# Side-chain swaps in a nanobody against EthD

The target was the ethyl tert-butyl ether degradation protein EthD from Nectriaceae, or possibly one domain of it: MPANTTILYPKLRDDAWFDLDYYVSKHMALVADKWAPFGLLNWQVLKFVADDGHEPEYSIGAFCTWESLEGAKEAISSPESKIIFQDIVNFSSIKPLHMMATIEGGASVGQ

The starting binder was a nanobody (VHH): QVQLQESGGGLVQAGGSLRLSCAASGNIDAVKAMGWYRQAPGKEREFVAAIPNDGRTYYADSVKGRFTISRDNAKNTVYLQMNSLKPEDTAVYYCASVLGDYWGQGTQVTVSS

Co-folded model of the target and the binder:
């Protein structure tokens, strides 16, 4: 059963920095290389935007889809994840939040 | 456990320069990615500069072109070269690990007009 992992970086404050270009081009390439053997299917990085007068609580999100929840759990607990975690300091002064999920529904619209 | 010690602060006239140092001791593998922050009286702490493990550098817009962060890995020391100083740069400057787990005690920088 497909699964998702979600990573959220809180809204940047004056005492914070985040290198989005490194995250997308370097960090996520590292993630894909190390986690593909565990069933990582795809990833998206989102930059959250203000909605007219409404600032988001998070600035950046990463959303990964997996073949299975078991694969995602194996990946995250593996020695390969150590290098991924150690790379965070190369792009972020912010500690992320992360969650795992089962995918409980989905569809393509207009097919 | 890590200890961070800043030095090099002081009083300087506007347009002058100072070089801050941050020496790390203890488990130095925990502090290779480092940054500088500052806090003026009555204001929130703000980011100044960072140097991650891979040696790239990041700066707040207010200091770009005037400040340079660097690292000497042999000495486990991070530097902040501050040029063209302005009265608005007056603050206590703190050295810290990038994710904020370790902080120095701070060094005062005062820029007179």

The target site combined helical residues (Y22, Q86, I88, V89 and N90) with loop residues (D14 to W17, D19 and S92 to K95), offering aromatic, aliphatic and charged side chains. Numbering runs sequentially along each chain and follows no antibody scheme.

Every structure and outcome here was computed, and none rests on a binding measurement. Each round applied swaps to the reference, the best binder design up to that point.

## Round 1: Y58I/V98T

The first swaps replaced Y58 in CDR2 and V98 in CDR3. Neither had assignable contacts, because the starting nanobody could not be placed reliably on the target.

Predicted binding improved, and the variant became the reference. I58 lay against target W17, while T98 met target W17, V89 and S93. Compact side chains may have fitted well around the tryptophan, though neither swap was tested alone.

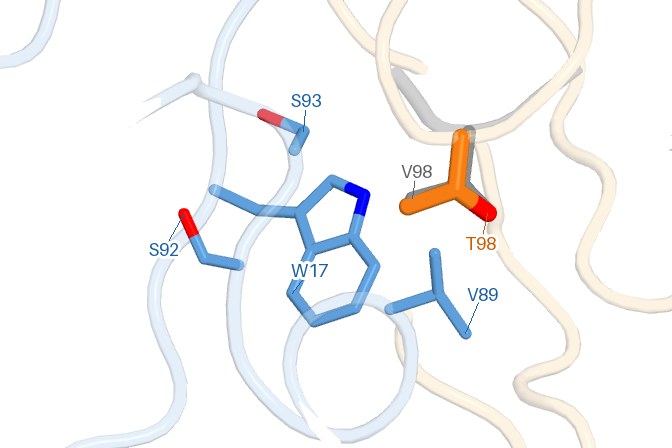
V98T is shown with the old side chain in gray, the new one in orange, and target W17, V89, S92 and S93 in blue. Here and below, any dashes link polar atoms that lie close in one sampled model; the text counts only contacts that most of the models share.

## Round 2: A33G/I58P/D101E

In the reference, A33 in CDR1 touched target V89, I58 touched target W17, and D101 in CDR3 formed a salt bridge with target K95.

The variant scored far below the reference and was dropped. It had no reliable placement. Glycine loosens a backbone and proline constrains it, so either could have disturbed the binding surface.

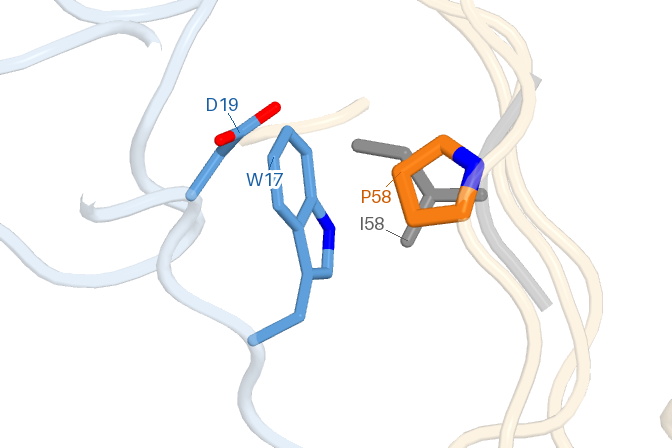
I58P is shown beside target W17 and D19.

## Round 3: P52L/R56K

Both swaps fell in CDR2. P52 rested on target N90, while R56 paired with target D19, leaned on Y22 and hydrogen-bonded to the N90 backbone.

Predicted affinity was much lower, so the reference stayed. No convincing complex emerged. Lysine keeps arginine's charge but lacks its flat hydrogen-bonding group, and leucine may have been too bulky at 52.

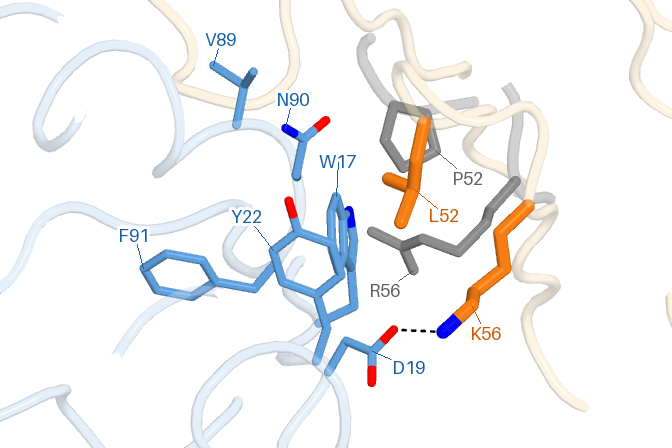
R56K and P52L appear with target residues including D19, Y22 and N90.

## Round 4: P52I/L99D/D101E

This round altered P52, beside target N90, and two CDR3 residues. L99 nestled among target V89, S93, I94 and K95, and D101 paired with that lysine.

The swaps were predicted to destabilize the complex severely and were discarded. The binding geometry became uncertain. Putting a carboxylate where leucine had been packed is a plausible cause, although the other swaps may have contributed.

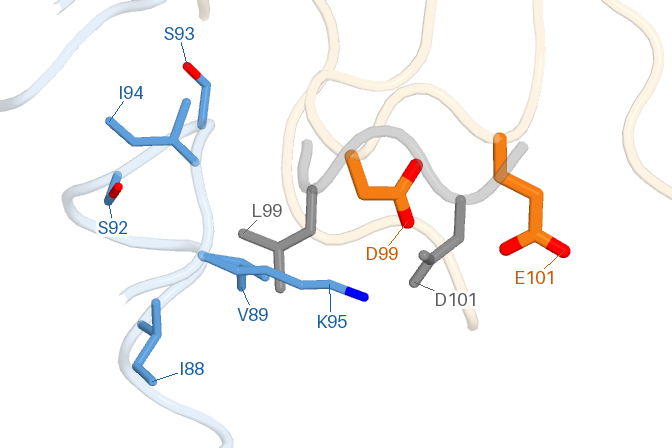
L99D and D101E are drawn against target I88, V89 and S92 to K95.

## Round 5: I28T/I58K

I28 in CDR1 had no lasting contact with the target, whereas I58 sat against target W17.

This variant was a poorer predicted binder and was not kept. K58 still reached W17 and added a salt bridge to target D19. Elsewhere, binder D54 gained contact with target N90, and binder E46 lost target D14. The contacts do not readily explain the decline, but they show that a new salt bridge need not bring a net gain.

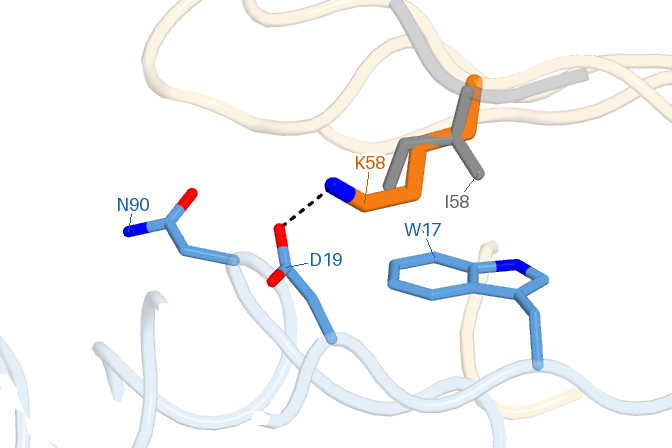
I58K is shown with target W17, D19 and N90.

## Round 6: A30I/A33N/A50T/D54M

In CDR1, A30 made no steady contact and A33 touched target V89. In CDR2, A50 touched target W17, and the backbone of D54 hydrogen-bonded to target N90.

Predicted affinity was higher, and all four swaps were carried forward. N33 added hydrogen bonds to the V89 backbone and to N90, T50 stayed on W17, and I30 remained uninvolved. M54 kept the backbone bond and lay against target Y22 and N90. Binder I58 reached target D19, while R56 gave up Y22 and the N90 backbone. The added polar bonds and nonpolar packing probably outweighed those losses.

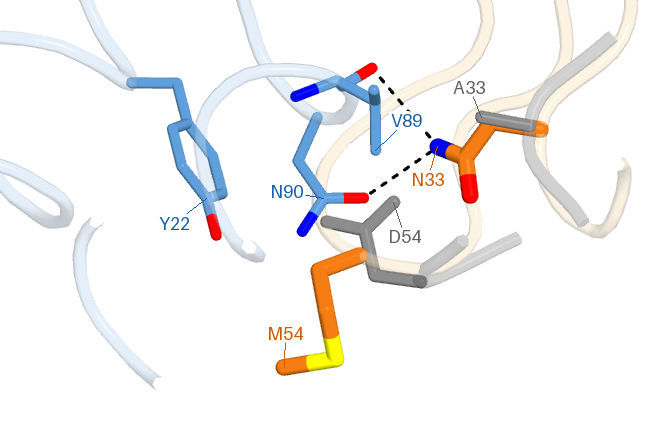
D54M and A33N appear beside target Y22, V89 and N90.

## Round 7: N53H/D101N

N53 in CDR2 only grazed target N90, and D101 held the salt bridge to target K95.

Predicted binding was sharply reduced, leaving the reference in place. The variant could not be positioned with confidence. A neutral amide at 101 cannot form a salt bridge, and the histidine ring may have crowded N90.

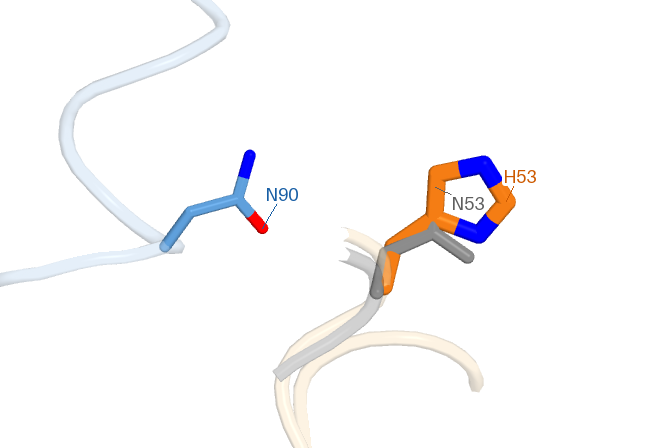
N53H is drawn next to target N90.

## Round 8: N33D/M54L/G55E

N33 hydrogen-bonded to target N90 and the V89 backbone. M54 lay against target Y22 and N90, and its neighbor G55 brushed Y22.

The variant scored below the reference and was set aside. D33 still touched V89 but lost the hydrogen bonds, and neither L54 nor E55 held a steady contact. Binder R56 returned to Y22 and the N90 backbone. Aspartate lacks asparagine's side-chain hydrogen-bond donor, and leucine's shape may have suited this surface less well than methionine's.

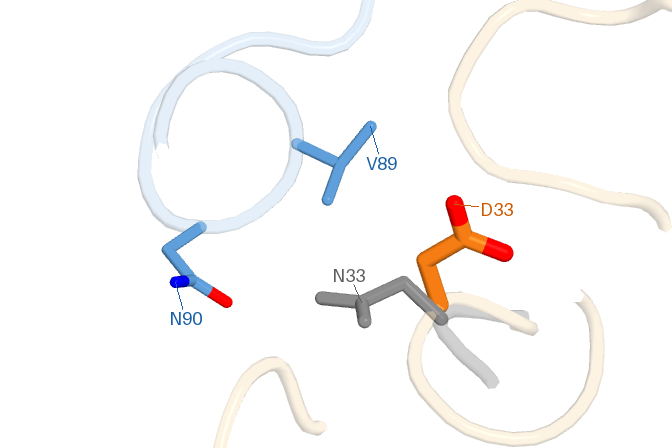
N33D is shown facing target V89 and N90.

## Round 9: N33S/N53D/T98I

N33 bonded to target V89 and N90, N53 skimmed N90, and T98 sat among target W17, V89 and S93.

The result was a far poorer predicted binder and was rejected. With no dependable structure, the causes are tentative: serine may have been too short to keep the bonds at 33, or isoleucine too large at 98.

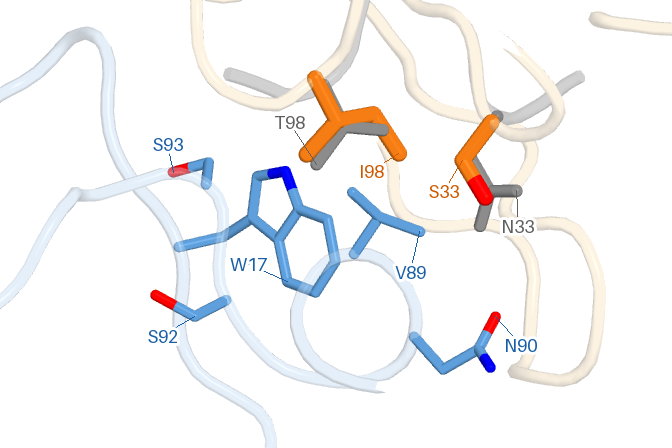
T98I and N33S appear with target W17, V89, N90, S92 and S93.

## Round 10: I58L/T98I

I58 contacted target W17 and D19, and T98 also bordered W17, along with target V89 and S93.

Predicted affinity fell steeply, and the reference was retained. No clear binding mode remained. A second setback involving T98I cast suspicion on that swap, but moving the side-chain branch at 58 could also have spoiled the fit.

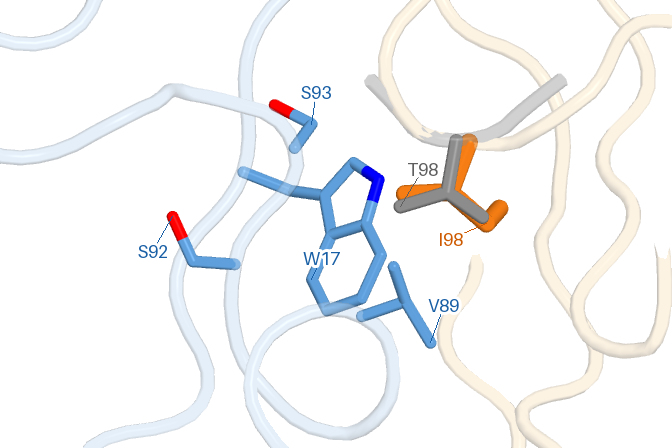
T98I is drawn among target W17, V89, S92 and S93.

## Round 11: M54T/T98P

M54 engaged target Y22 and N90, including a bond from its backbone to N90. T98 touched target W17, V89 and S93.

The pair was predicted to stabilize the complex and entered the reference. T54 kept the packing without the backbone bond, P98 only brushed S93, and binder N33 lost its bond to N90. However, framework Y37 gained a hydrogen bond to W17, binder R56 regained Y22, and binder L99 reached target I88. Proline may have shaped CDR3 so that other residues fitted better.

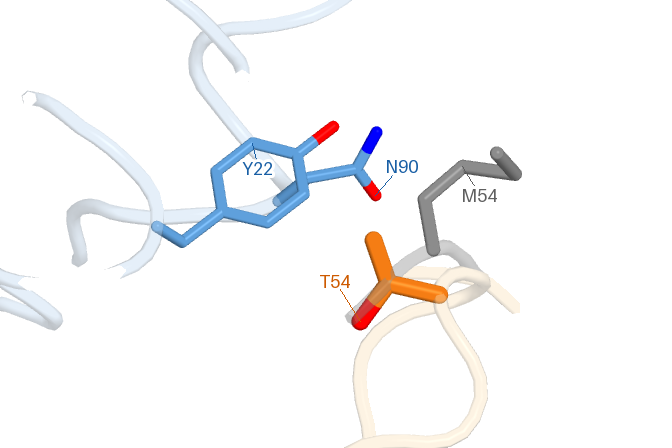
M54T is shown beside target Y22 and N90.

## Round 12: N33M/L99G

N33 rested on target V89, while L99 was surrounded by target I88, V89, S93, I94 and K95.

This design scored far below the reference and went no further. Its position on the target was unresolved. Glycine probably left the leucine's space empty and loosened CDR3, and methionine added bulk at 33.

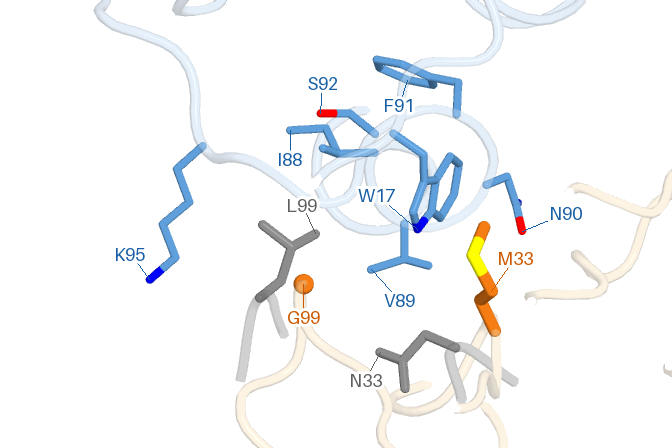
L99G and N33M appear with target residues including I88, V89, N90 and K95.

## Round 13: T50S/T54Y/I58F

Within CDR2, T50 touched target W17, T54 touched target Y22 and N90, and I58 spanned target W17 and D19.

Predicted binding was greatly reduced, and none of the swaps was kept. No trustworthy complex was obtained. The new aromatic rings may have been too large, which would fit the uncertain placement of the starting design with Y58.

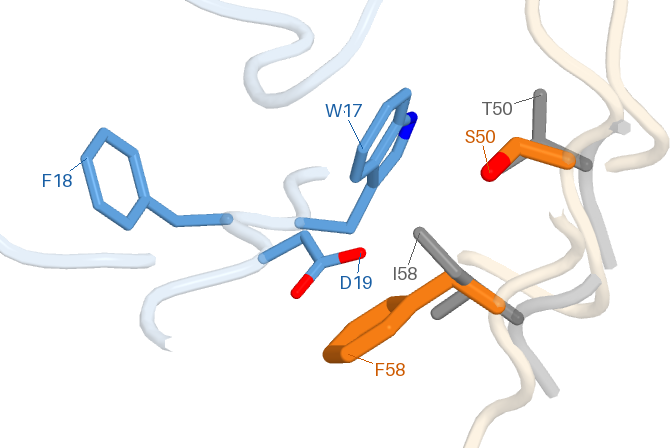
I58F and T50S are drawn near target W17, F18 and D19.

## Round 14: T50I/P52I

T50 and P52 both lay against target W17 in this reference, and P52 also met target N90.

The double swap gave a much poorer predicted binder and was abandoned. Its contacts could not be assigned. Two larger, branched side chains may have overfilled the space by W17, or CDR2 may have needed proline's rigidity.

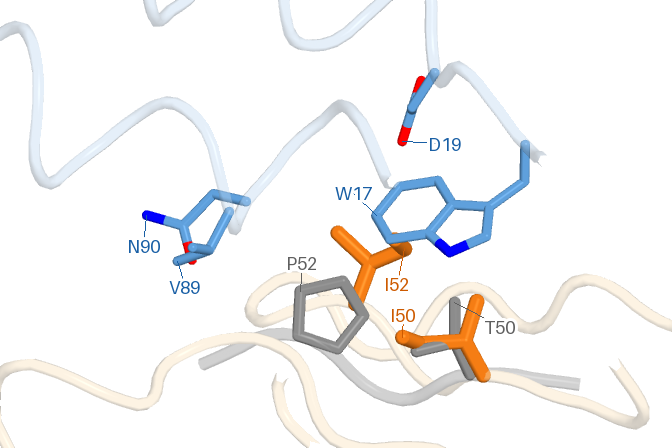
P52I and T50I are shown with target W17, D19, V89 and N90.

## Round 15: K32L/T54M/G100D

K32 in CDR1 and G100 in CDR3 had no persistent target contacts. T54 rested against target Y22 and N90.

Predicted affinity rose, making this variant the reference. M54 kept both contacts and restored the backbone bond to N90. L32 made no steady contact, and D100 only grazed target V89. Binder V31 now met target Q86, and L99 formed a backbone-to-backbone hydrogen bond with target S93, while R56 left Y22. The gain may have come from the backbone bonds and small shifts in the loops.

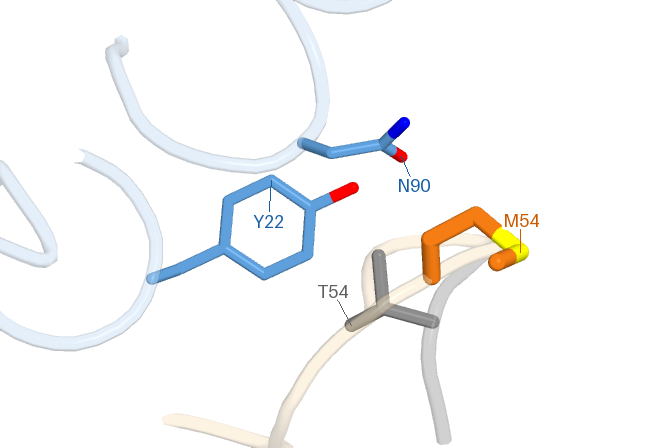
T54M appears next to target Y22 and N90.

## Round 16: G55D/L99K

G55 lightly touched target Y22. L99 contacted target I88, V89 and S93 to K95, with its backbone bonded to S93.

These swaps were predicted to destabilize the complex strongly and were not adopted. K99 kept only the backbone bond and contact with I88, and D55 found no steady partner. Binder M54 lost target Y22 and N90, where R56 moved in. Charge probably suited position 99 poorly. M54's displacement echoed that of L54 in round 8, suggesting that G55 helped position its neighbor.

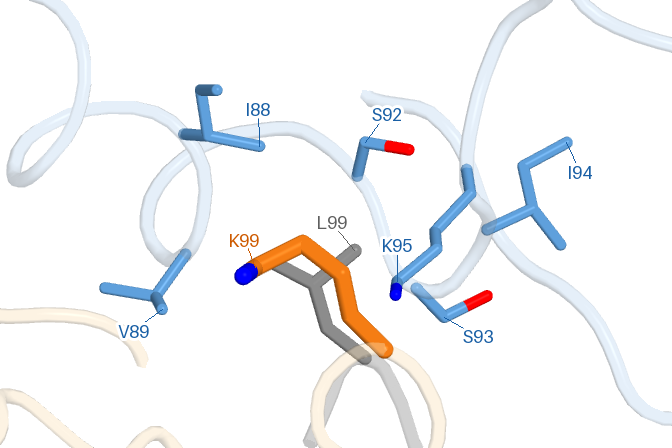
L99K is drawn against target I88, V89 and S92 to K95.

## Round 17: G55A/I58A

G55 sat at the edge of target Y22, and I58 covered target W17 and D19.

The variant scored far below the reference, which was kept. It could not be placed reliably. Alanine at 58 probably gave up packing on W17, and even a methyl group at 55 may have strained the loop.

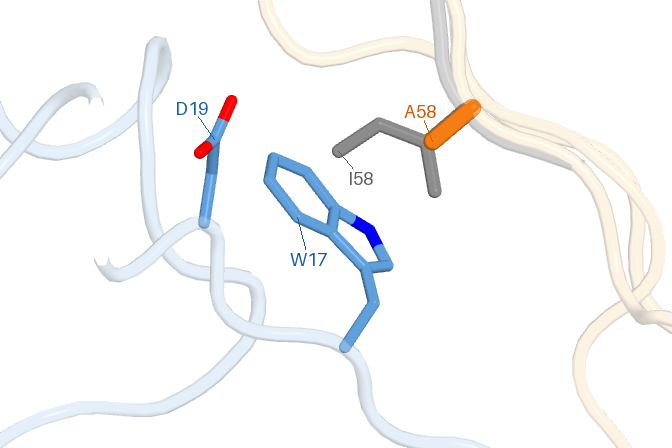
I58A is shown near target W17 and D19, with the variant overlaid on the reference pose.

## Round 18: P98W/D100N

Both CDR3 residues made only glancing contacts, P98 with target S93 and D100 with target V89.

Predicted binding was much reduced, so the reference stood. No credible arrangement was found. Tryptophan may have been too large at 98, and it also removed proline's restraint on the loop.

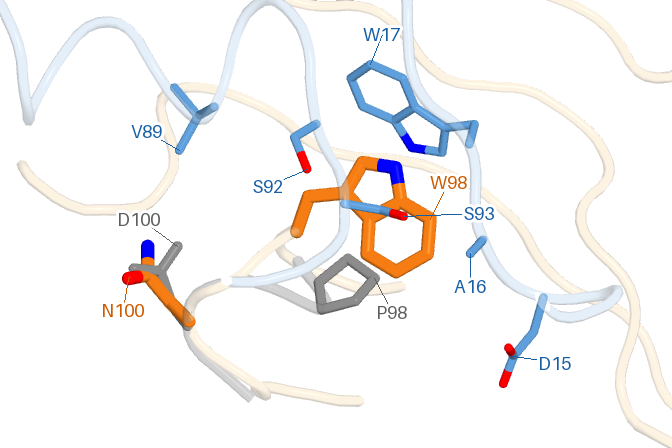
P98W and D100N are overlaid on the reference pose, near target residues including W17, V89 and S93.

## The resulting design

The best design came from round 15 and was a far better predicted binder than the start. It carried A30I/K32L/A33N/A50T/D54M/Y58I/V98P/G100D.

Its sequence was: QVQLQESGGGLVQAGGSLRLSCAASGNIDIVLNMGWYRQAPGKEREFVATIPNMGRTIYADSVKGRFTISRDNAKNTVYLQMNSLKPEDTAVYYCASPLDDYWGQGTQVTVSS

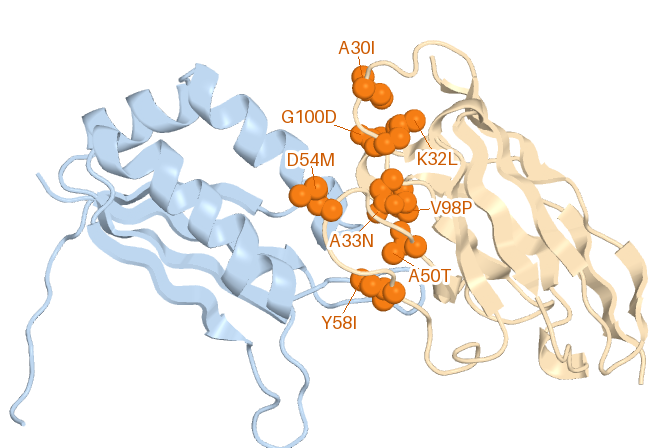
The whole final complex shows the target in pale blue and the binder in pale orange, with side chains that differ from the start as orange spheres.

## What this target wants from a binder

Swaps always came in groups, so preferences at single positions are inferences.

Around target W17, the predictions favored modest, branched side chains: binder T50 and I58. The framework shared this patch, with Y37 hydrogen-bonding to W17, F47 lying against it and target D15, and R45 pairing with D15. Binder E46 and the F47 backbone met target D14, while R56 supplied a positive charge for target D19.

Along target Y22, V89 and N90, they favored a hydrogen-bond donor at binder 33 (asparagine), proline at 52, methionine or threonine at 54, and glycine at 55.

In CDR3, they favored nonpolar L99 against target I88, V89 and S93 to K95, preceded by a compact proline or threonine. Every variant that replaced D101 fared much worse, although its salt bridge was not among the final contacts.

The predictions argued against charge or glycine at 99, bulky residues at 52 or 98, aromatic rings at 54 or 58, and any assumption that conservative swaps such as R56K or I58L are harmless.